# Editing a minibinder against a laminin G domain-containing protein

A tyrosine on one of this target's helices sat where the binder's first helix, long loop and third helix converged. The target was a bacterial laminin G domain-containing protein, and the binder was a 75-residue, three-helix miniprotein. Nothing here was made or assayed; all structures and binding outcomes were computed.

Target sequence: MLTVDGRQWKEGQSSAGLAEKARALYGERYAEFLDRVQAYAYFPYAVFKDVQDFRNGEIIARFEGLSGRIDQGAGILFNLKPNGDYLTIRANCLENNLVLWKFEKGKRSSVKWVRNTPTATRQWHELKVRIAGTKVEGYLDGKLYLEHTLPEPVSGRIGLWSKADSHMYFADFAATSAD

Starting binder: SVKDIFYQQIDFLDLLSKTDKSAKRRAGAKAMKEEMEILLGNVLDPSEPDGPNISPEEEREMKAEFAEIKKEILQ

Here is the predicted structure of the unmutated complex.
């Protein structure tokens, strides 16, 4: 069982640098405050070590939202490039939506929103991403909710994704290549 | 709103970048301001212009805490 806790994931570039600068220059109190502020823009992720270039196939993960006031988000990250750009399709227990996010040069932009995707907190759910060239599909609990065609075929690393103060359990991560 | 809290940090760091007596601290504040501006952009989405939800109680607590922090830093 994998646990993603936004408070414990500190491998992101910006948050460690900002809080560290604040601590060094202006003290611990401001550093701790800025950690709270930037949690709203914090997107921790874990990259699957054994897959370097996933292009076509399916990626599945189960997740359970335990807590998180700002968000309870769980995503499958894919198309992760060496420069850090990536895509994620994520479910959200607080918002009940399934969204495809694009991260380019550290900047997040929404590609597709699908609302009214029931995602009860403290209940296990299954998230599946299917990839066929430029076509991506997002399934939640076996139901296809999200379809989108990208400008370029998918290629890159894959993993798990979360947001802000989400405390999520992940299990049964599996990727099956169709190449 | 969460947007307001981010702008409060940006405005304060801008002030420090221009008025702190130490050149090292001024440069640091400028770098922190620029990082905060990037984070603000990542919080904002056209479909959610004020950013993610924050409870009125948490917003008040954060603003009060920041007011105290500003007093300590500026003294």
């Amino acid at each position: 069982m994998l646990t993603v806790d936004g408070r414990q994931w500190k491998e992101g570039q910006s948050s460690a640098g900002l809080a560290e600068k604040a601590r060094a220059l202006y003290g611990e109190r401001y550093a701790e405050f800025l950690d709270r502020v930037q949690a709203y823009a914090y997107f921790p992720y874990a990259v699957f070590k054994d897959v370097q270039d996933f292009r076509n196939g399916e990626i599945i993960a189960r997740f359970e939202g335990l807590s998180g006031r700002i968000d309870q988000g769980a995503g499958i990250l894919f198309n992760l490039k060496p420069n850090g750009d990536y895509l994620t399709i994520r479910a959200n227990c607080l918002e009940n939506n399934l969204v495809l996010w694009k991260f380019e040069k550290g900047k997040r932009s929404s590609v597709k929103w699908v609302r009214n995707t029931p995602t009860a907190t403290r209940q296990w759910h299954e998230l599946k991403v299917r990839i066929a060239g430029t076509k991506v599909e997002g399934y939640l609990d076996g139901k296809l909710y999200l379809e989108h065609t990208l400008p370029e075929p998918v290629s890159g690393r894959i993993g798990l994704w979360s947001k802000a103060d989400s405390h999520m359990y992940f299990a049964d991560f599996a990727a099956t290549s169709a190449d | 709103s969460v947007k307001d809290i981010f702008y409060q940090q940006i405005d304060f760091l801008d002030l420090l970048s221009k008025t702190d007596k130490s050149a090292k601290r001024r440069a640091g504040a400028k770098a922190m301001k620029e990082e905060m501006e990037i984070l603000l952009g990542n919080v904002l989405d056209p479909s959610e212009p004020d950013g993610p939800n924050i409870s009125p109680e948490e917003e008040r607590e954060m603003k009060a805490e920041f007011a105290e922090i500003k007093k300590e830093i500026l003294q």

That tyrosine, Tyr40, belonged to a helical surface that also carried Tyr30, Phe33 and Val37. Nearby target strands presented Trp101 and Arg108. Each round edited the working design, the best binder so far, and was judged against it.

## Round 1: R25Q+L39F+I69A

Binder Arg25 lay against target Leu25 and Tyr26, hydrogen bonding to both. Binder Leu39 touched target Ala41, and binder Ile69 touched target Arg29, Tyr30 and Phe33.

With these edits, predicted binding stayed about where it was, and they were dropped. Phe39 additionally reached target Leu18 and Gln38, but Gln25 kept only a backbone hydrogen bond to Tyr26, and Ala69 lost Phe33. Gains and losses may have cancelled.

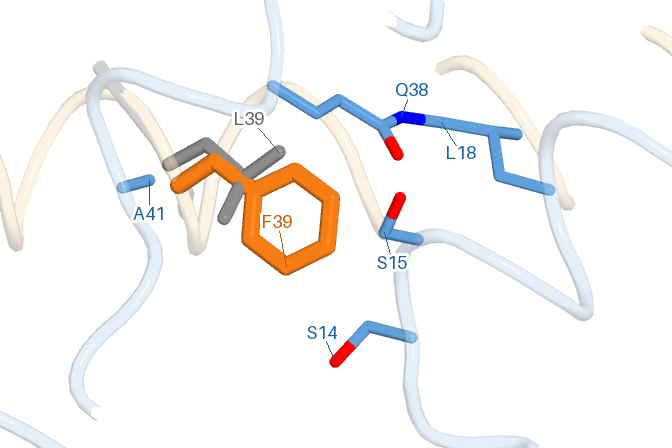
L39F beside target Leu18, Gln38 and Ala41, with the old side chain gray, the new one orange and target residues blue. Only one of the repeated predictions is pictured each time, with dashes for its possible hydrogen bonds; the text follows the consensus of the predictions, so the two can differ.

## Round 2: V2L+E65K

In the first helix, binder Val2 rested on target Tyr40. In the third, binder Glu65 touched target Phe33 and formed a salt bridge with Arg29.

Modelled engagement of the target persisted essentially unchanged, so the working design stood. Leu2 still met Tyr40. Lys65 put a positive charge near Arg29, but binder Glu68 took over the salt bridge, perhaps cushioning the reversal.

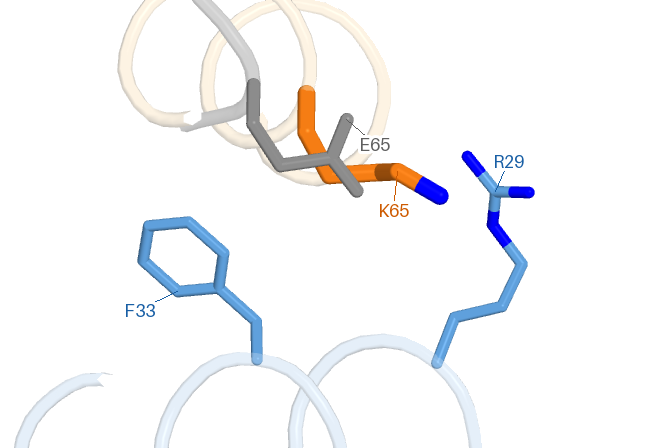
E65K beside target Arg29 and Phe33.

## Round 3: K24E

Binder Lys24, in the second helix, leaned on target Leu25.

The variant was predicted to bind about the same and was not kept. Glu24 made the same contact, which probably depended on the side chain's carbon stem rather than its charge.

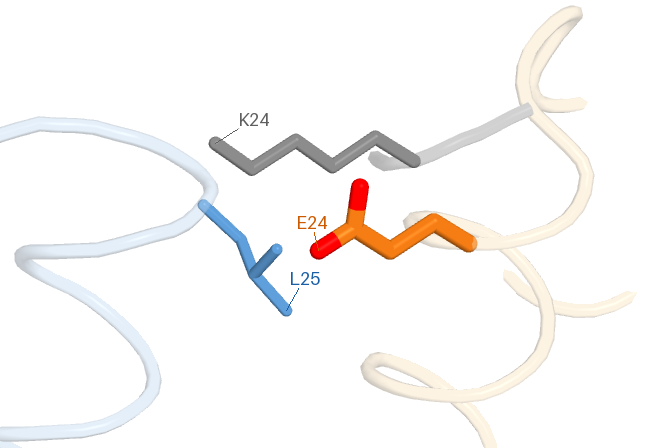
K24E beside target Leu25.

## Round 4: L15K+L44K

Neither binder Leu15, in the first helix, nor Leu44, in the long loop, touched the target consistently.

This pair seemed to help predicted binding, and both edits entered the working design. Lys15 stayed out of contact, while Lys44 lay against target Trp101 and Arg108 and hydrogen bonded to the Arg108 backbone, despite their like charges. Binder Pro49 settled onto target Val99, Trp101 and Trp113, as binder Val43 left Tyr40 and Ala41. A repositioned loop was the likely benefit, though neither edit was tried alone.

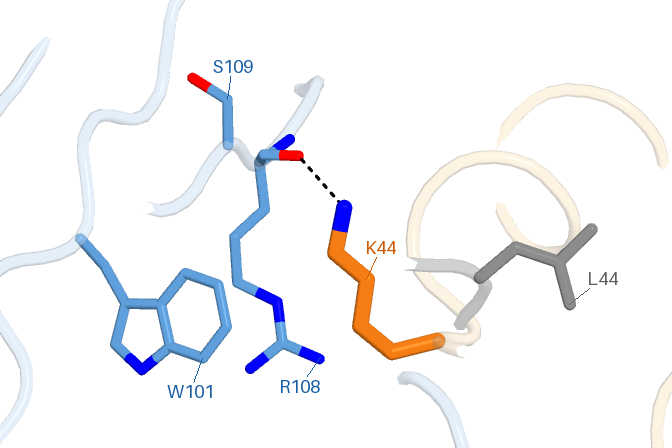
L44K beside target Trp101, Arg108 and Ser109.

## Round 5: P52D

Binder Pro52, further along the loop, sat against target Tyr40.

With P52D, computed binding got better, and the edit was carried forward. Asp52 kept the tyrosine contact and formed a salt bridge with target Lys163. The complementary charge plausibly helped, as might freeing the backbone from proline's ring.

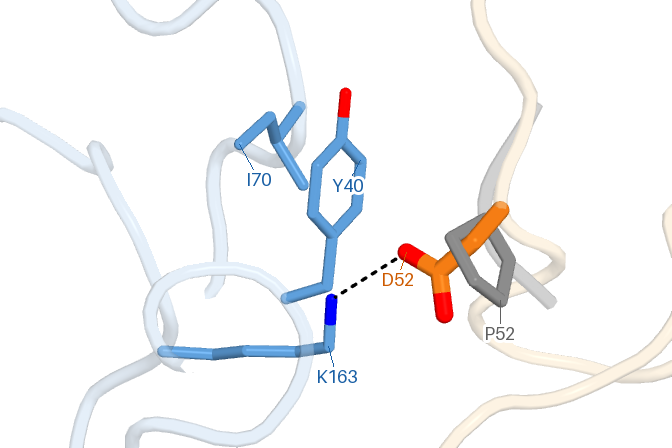
P52D beside target Tyr40, Ile70 and Lys163.

## Round 6: V2I+A31D+S47D

Binder Val2 touched target Tyr40, Ala31 in the second helix had no regular partner, and Ser47 in the loop grazed target Trp113.

Predicted engagement intensified, and all three edits joined the working design. Ile2 stayed on Tyr40, and binder Ile5 gained target Phe33. Asp31 only brushed target Lys21, as Asp47 did Trp113. Snugger packing or added negative charge near a basic surface could have helped, but no single edit could be credited.

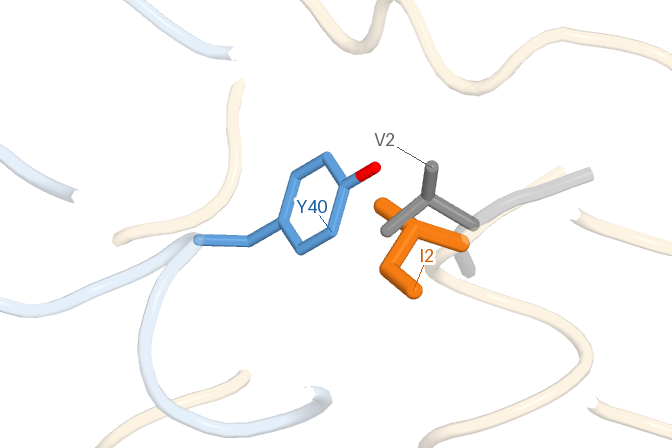
V2I beside target Tyr40.

## Round 7: P49I+N53I

In the loop, binder Pro49 nestled against target Val99, Trp101 and Trp113, while binder Asn53 hydrogen bonded to the backbone of target Ile70.

The modelled interface bound far worse, and the variant was discarded. Ile49 retained only Trp113, Ile53 could not supply the side-chain hydrogen bond, and binder Lys44 lost Trp101 and its bond to Arg108. Either edit might have unsettled the loop.

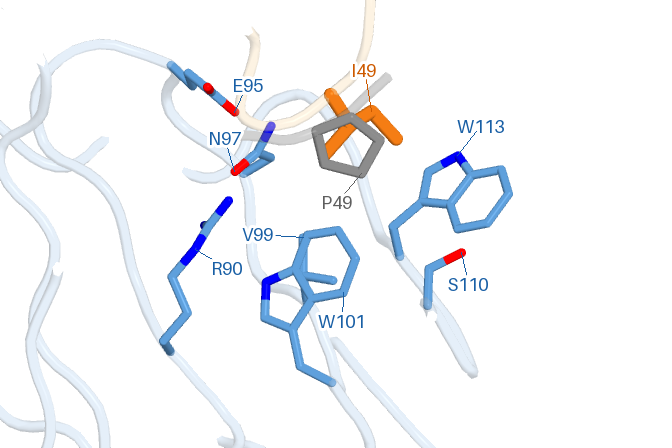
P49I beside target Val99, Trp101 and Trp113.

## Round 8: E35Q+G41D+N53G

Binder Glu35 touched target Leu18 and formed a salt bridge with Lys21. Gly41, late in the second helix, had no lasting contact, and Asn53 held the target's Ile70 backbone.

These edits appeared to hurt predicted binding badly and were rejected. Neutral Gln35 lost the salt bridge, Asp41 met target Lys107, and Gly53 bonded through its backbone to target Arg69 instead. Binder Lys44 again slipped off Trp101, suggesting a disturbed loop, though the blame could not be divided.

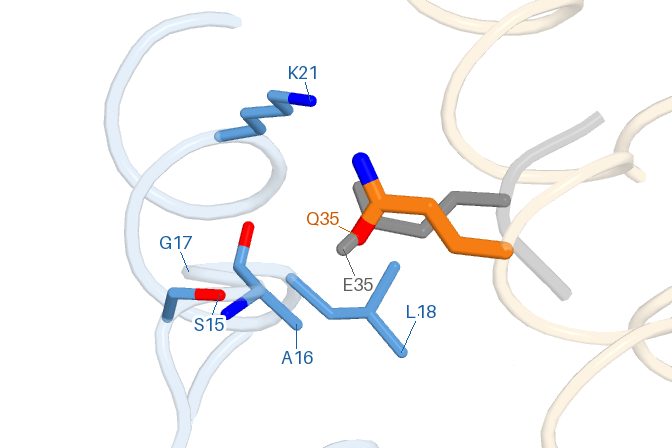
E35Q beside target Leu18 and Lys21.

## Round 9: I2V+N53G

Binder Ile2 rested on target Tyr40, and binder Asn53 was bonded to target Ile70.

Here predicted binding got much worse, so the working design remained. Val2 kept Tyr40, though binder Ile5 lost target Phe33. Gly53 merely skimmed Tyr40. Since valine had served at position 2 earlier, suspicion fell mainly on glycine, which removed the hydrogen bond and probably loosened the loop.

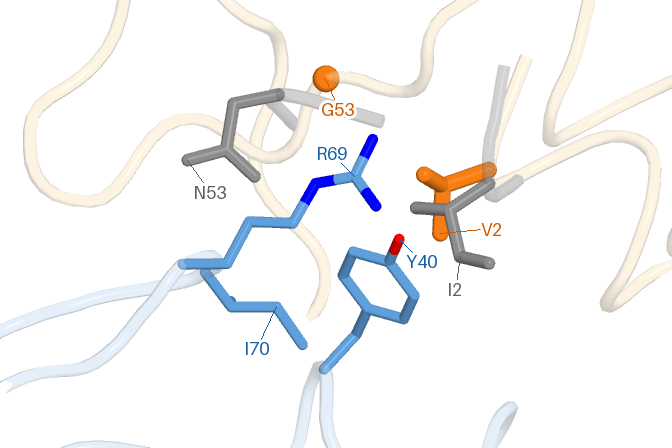
I2V and N53G beside target Tyr40, Arg69 and Ile70.

## Round 10: M32F+E58H+E72L

Binder Met32 lay across target Leu18, Lys21 and Ala22. In the third helix, binder Glu58 hydrogen bonded to target Tyr40 and paired with Arg69, while binder Glu72 paired with target Arg29.

Computed engagement waned sharply, and the edits were dropped. Phe32 additionally reached target Leu25 and Tyr26, but His58 hardly met Tyr40, and neither it nor Leu72 kept a salt bridge. Binder Glu61 also lost target Arg36. Lost charge pairing may have outweighed the extra packing, or the rigid ring may have fitted poorly.

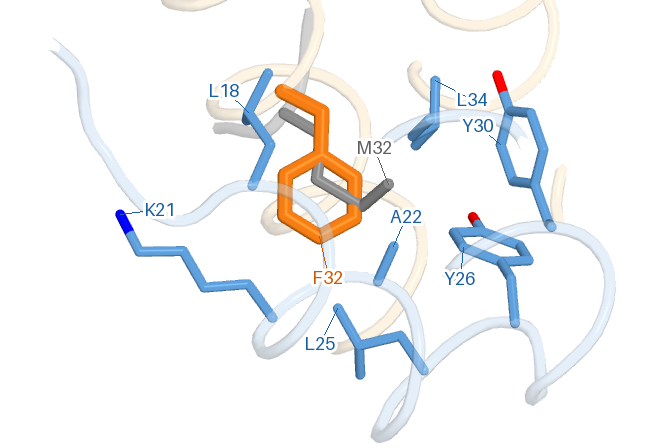
M32F beside target Leu18, Lys21, Ala22, Leu25 and Tyr26.

## Round 11: E37D

Binder Glu37, in the second helix, had no stable contact with the target.

The variant was predicted to bind far worse and was set aside. Asp37 made no contact either. Salt bridges shuffled, with target Arg36 passing from binder Glu61 to Glu65, and target Arg29 from Glu65 to Glu68, but that hardly explained so large a drop. Aspartate's weaker preference for helices was one possible cause.

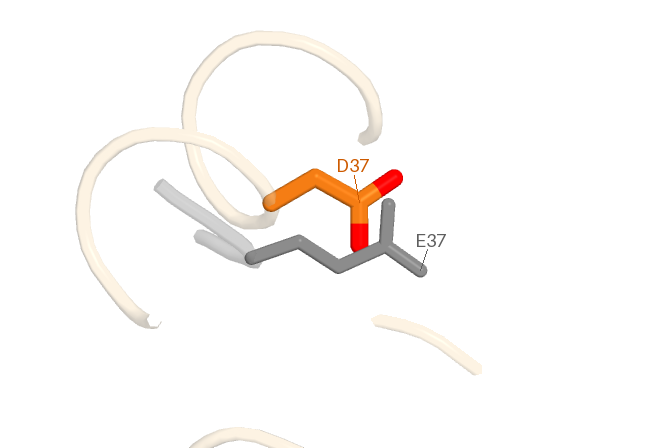
E37D, with no target residue close enough to be drawn.

## Round 12: K44A+N53G

Binder Lys44 lay along target Trp101 and Arg108, bonding to the latter's backbone, and binder Asn53 bonded to target Ile70.

This pair seemed very harmful to predicted binding and was not adopted. Ala44 only grazed Arg108, Gly53 only grazed Tyr40, and the bridge from binder Glu61 to target Arg36 disappeared. Both loop attachments were gone, but N53G had accompanied other large drops, so the cost of K44A remained uncertain.

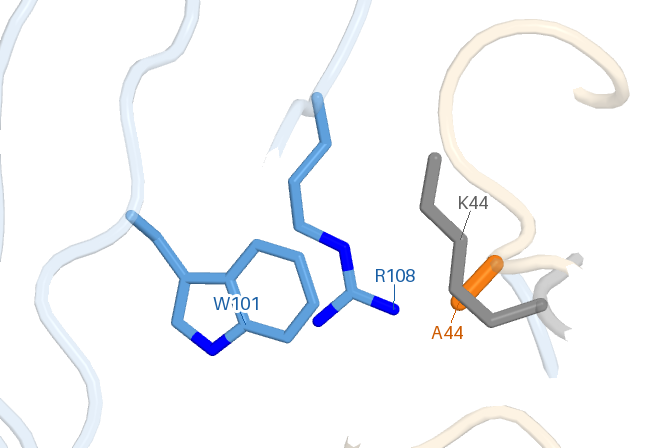
K44A beside target Trp101 and Arg108.

## Round 13: E61W

Binder Glu61, in the third helix, formed a salt bridge with target Arg36.

With E61W, modelled binding got worse, and glutamate stayed. Trp61 lay against target Phe33 and Arg36, while binder Ile5 lost Phe33. The bulky ring apparently failed to repay the missing charge pair and may have crowded the first helix.

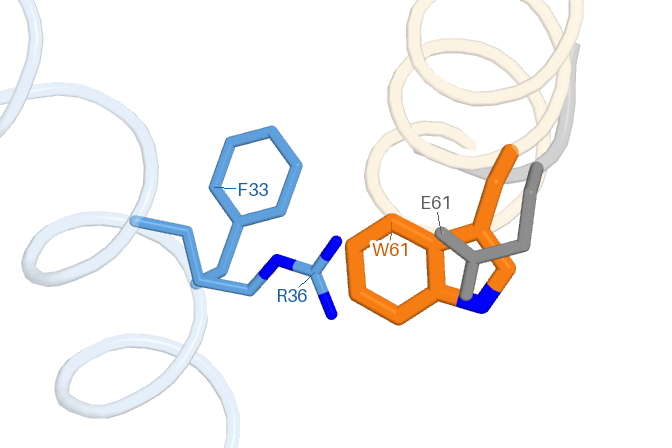
E61W beside target Phe33 and Arg36.

## Round 14: I2A+D47E+E68V

Binder Ile2 sat on target Tyr40, while binder Asp47 and Glu68 lightly touched target Trp113 and Arg29, respectively.

Predicted engagement waned, and the working design was retained. Each new residue kept its predecessor's contact, but binder Ile5 lost target Phe33, Glu61 lost target Arg36, and Glu65 switched from target Arg29 to Arg36. Small alanine may have supported the first helix less well, although it was not tested alone.

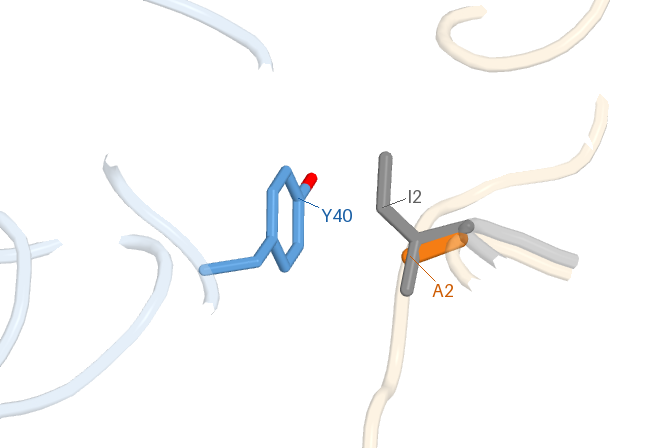
I2A beside target Tyr40.

## Round 15: F12Y+D50Q

Binder Phe12 brushed target Tyr30. In the loop, binder Asp50 formed salt bridges with target Arg90 and Arg108, hydrogen bonded to Asn92 and Glu95, and touched Trp101 and Lys163, despite nearby acidic Asp71 and Glu95.

The variant's computed interface bound far worse, and it was discarded. Tyr12 still just brushed Tyr30, whereas Gln50 kept only a contact with Glu95. Binder Lys44 lost its bond to Arg108, and binder Pro49 lost Val99. Removing the charge between the arginines was the likelier cause, though the edits came together.

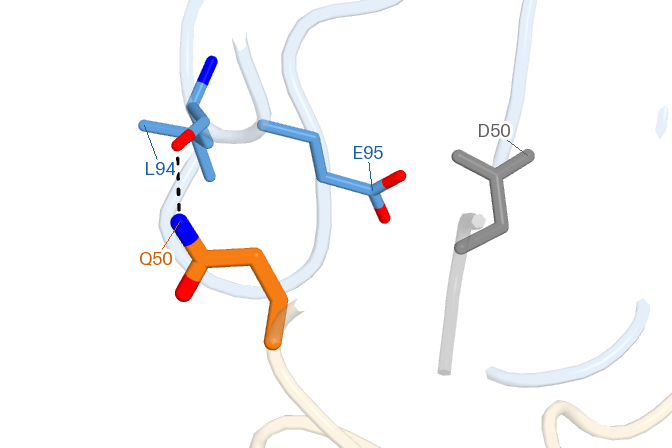
D50Q beside target Leu94 and Glu95, with the old binder laid onto the new pose.

## The best design

The working design from round 6 was best overall, carrying V2I+L15K+A31D+L44K+S47D+P52D. It was predicted to bind far better than the start, with a confidently modelled interface.

Final binder: SIKDIFYQQIDFLDKLSKTDKSAKRRAGAKDMKEEMEILLGNVKDPDEPDGDNISPEEEREMKAEFAEIKKEILQ

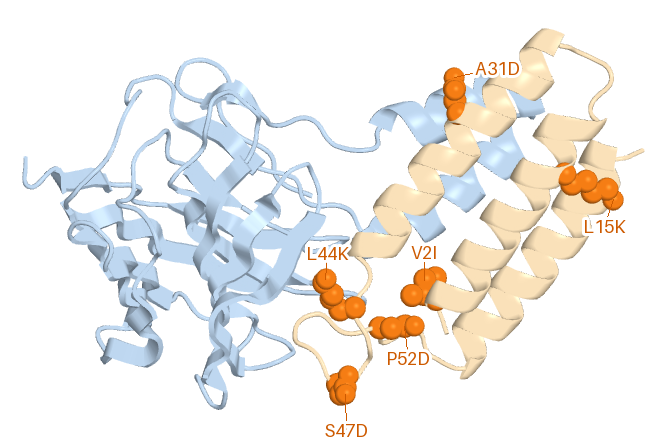
The whole final complex, with the target pale blue, the binder pale orange and side chains that differ from the start as orange spheres.

## What this target wants

The predictions favored hydrophobic cover for the target's helices: binder Ile2 and Ile54 on Tyr40, Ile5, Met62, Phe66 and Ile69 around Tyr30, Phe33 and Val37, and Met32 by Leu18. Binder glutamates at 58, 61, 65 and 72 met the bordering arginines, although position 65 tolerated a reversal alongside V2L.

In the binder's loop, they favored a long lysine at 44, proline at 49 against the target's tryptophans, aspartate at 50 between target Arg90 and Arg108, and asparagine at 53 for the Ile70 backbone. Much of that evidence came from combined edits. Aspartate also beat proline at 52, though its bridge to target Lys163 did not persist in the final model.

The predictions argued against replacing Asn53, neutralizing Asp50, trading the third helix's salt bridges for bulk, or shortening Glu37, which mattered even without touching the target.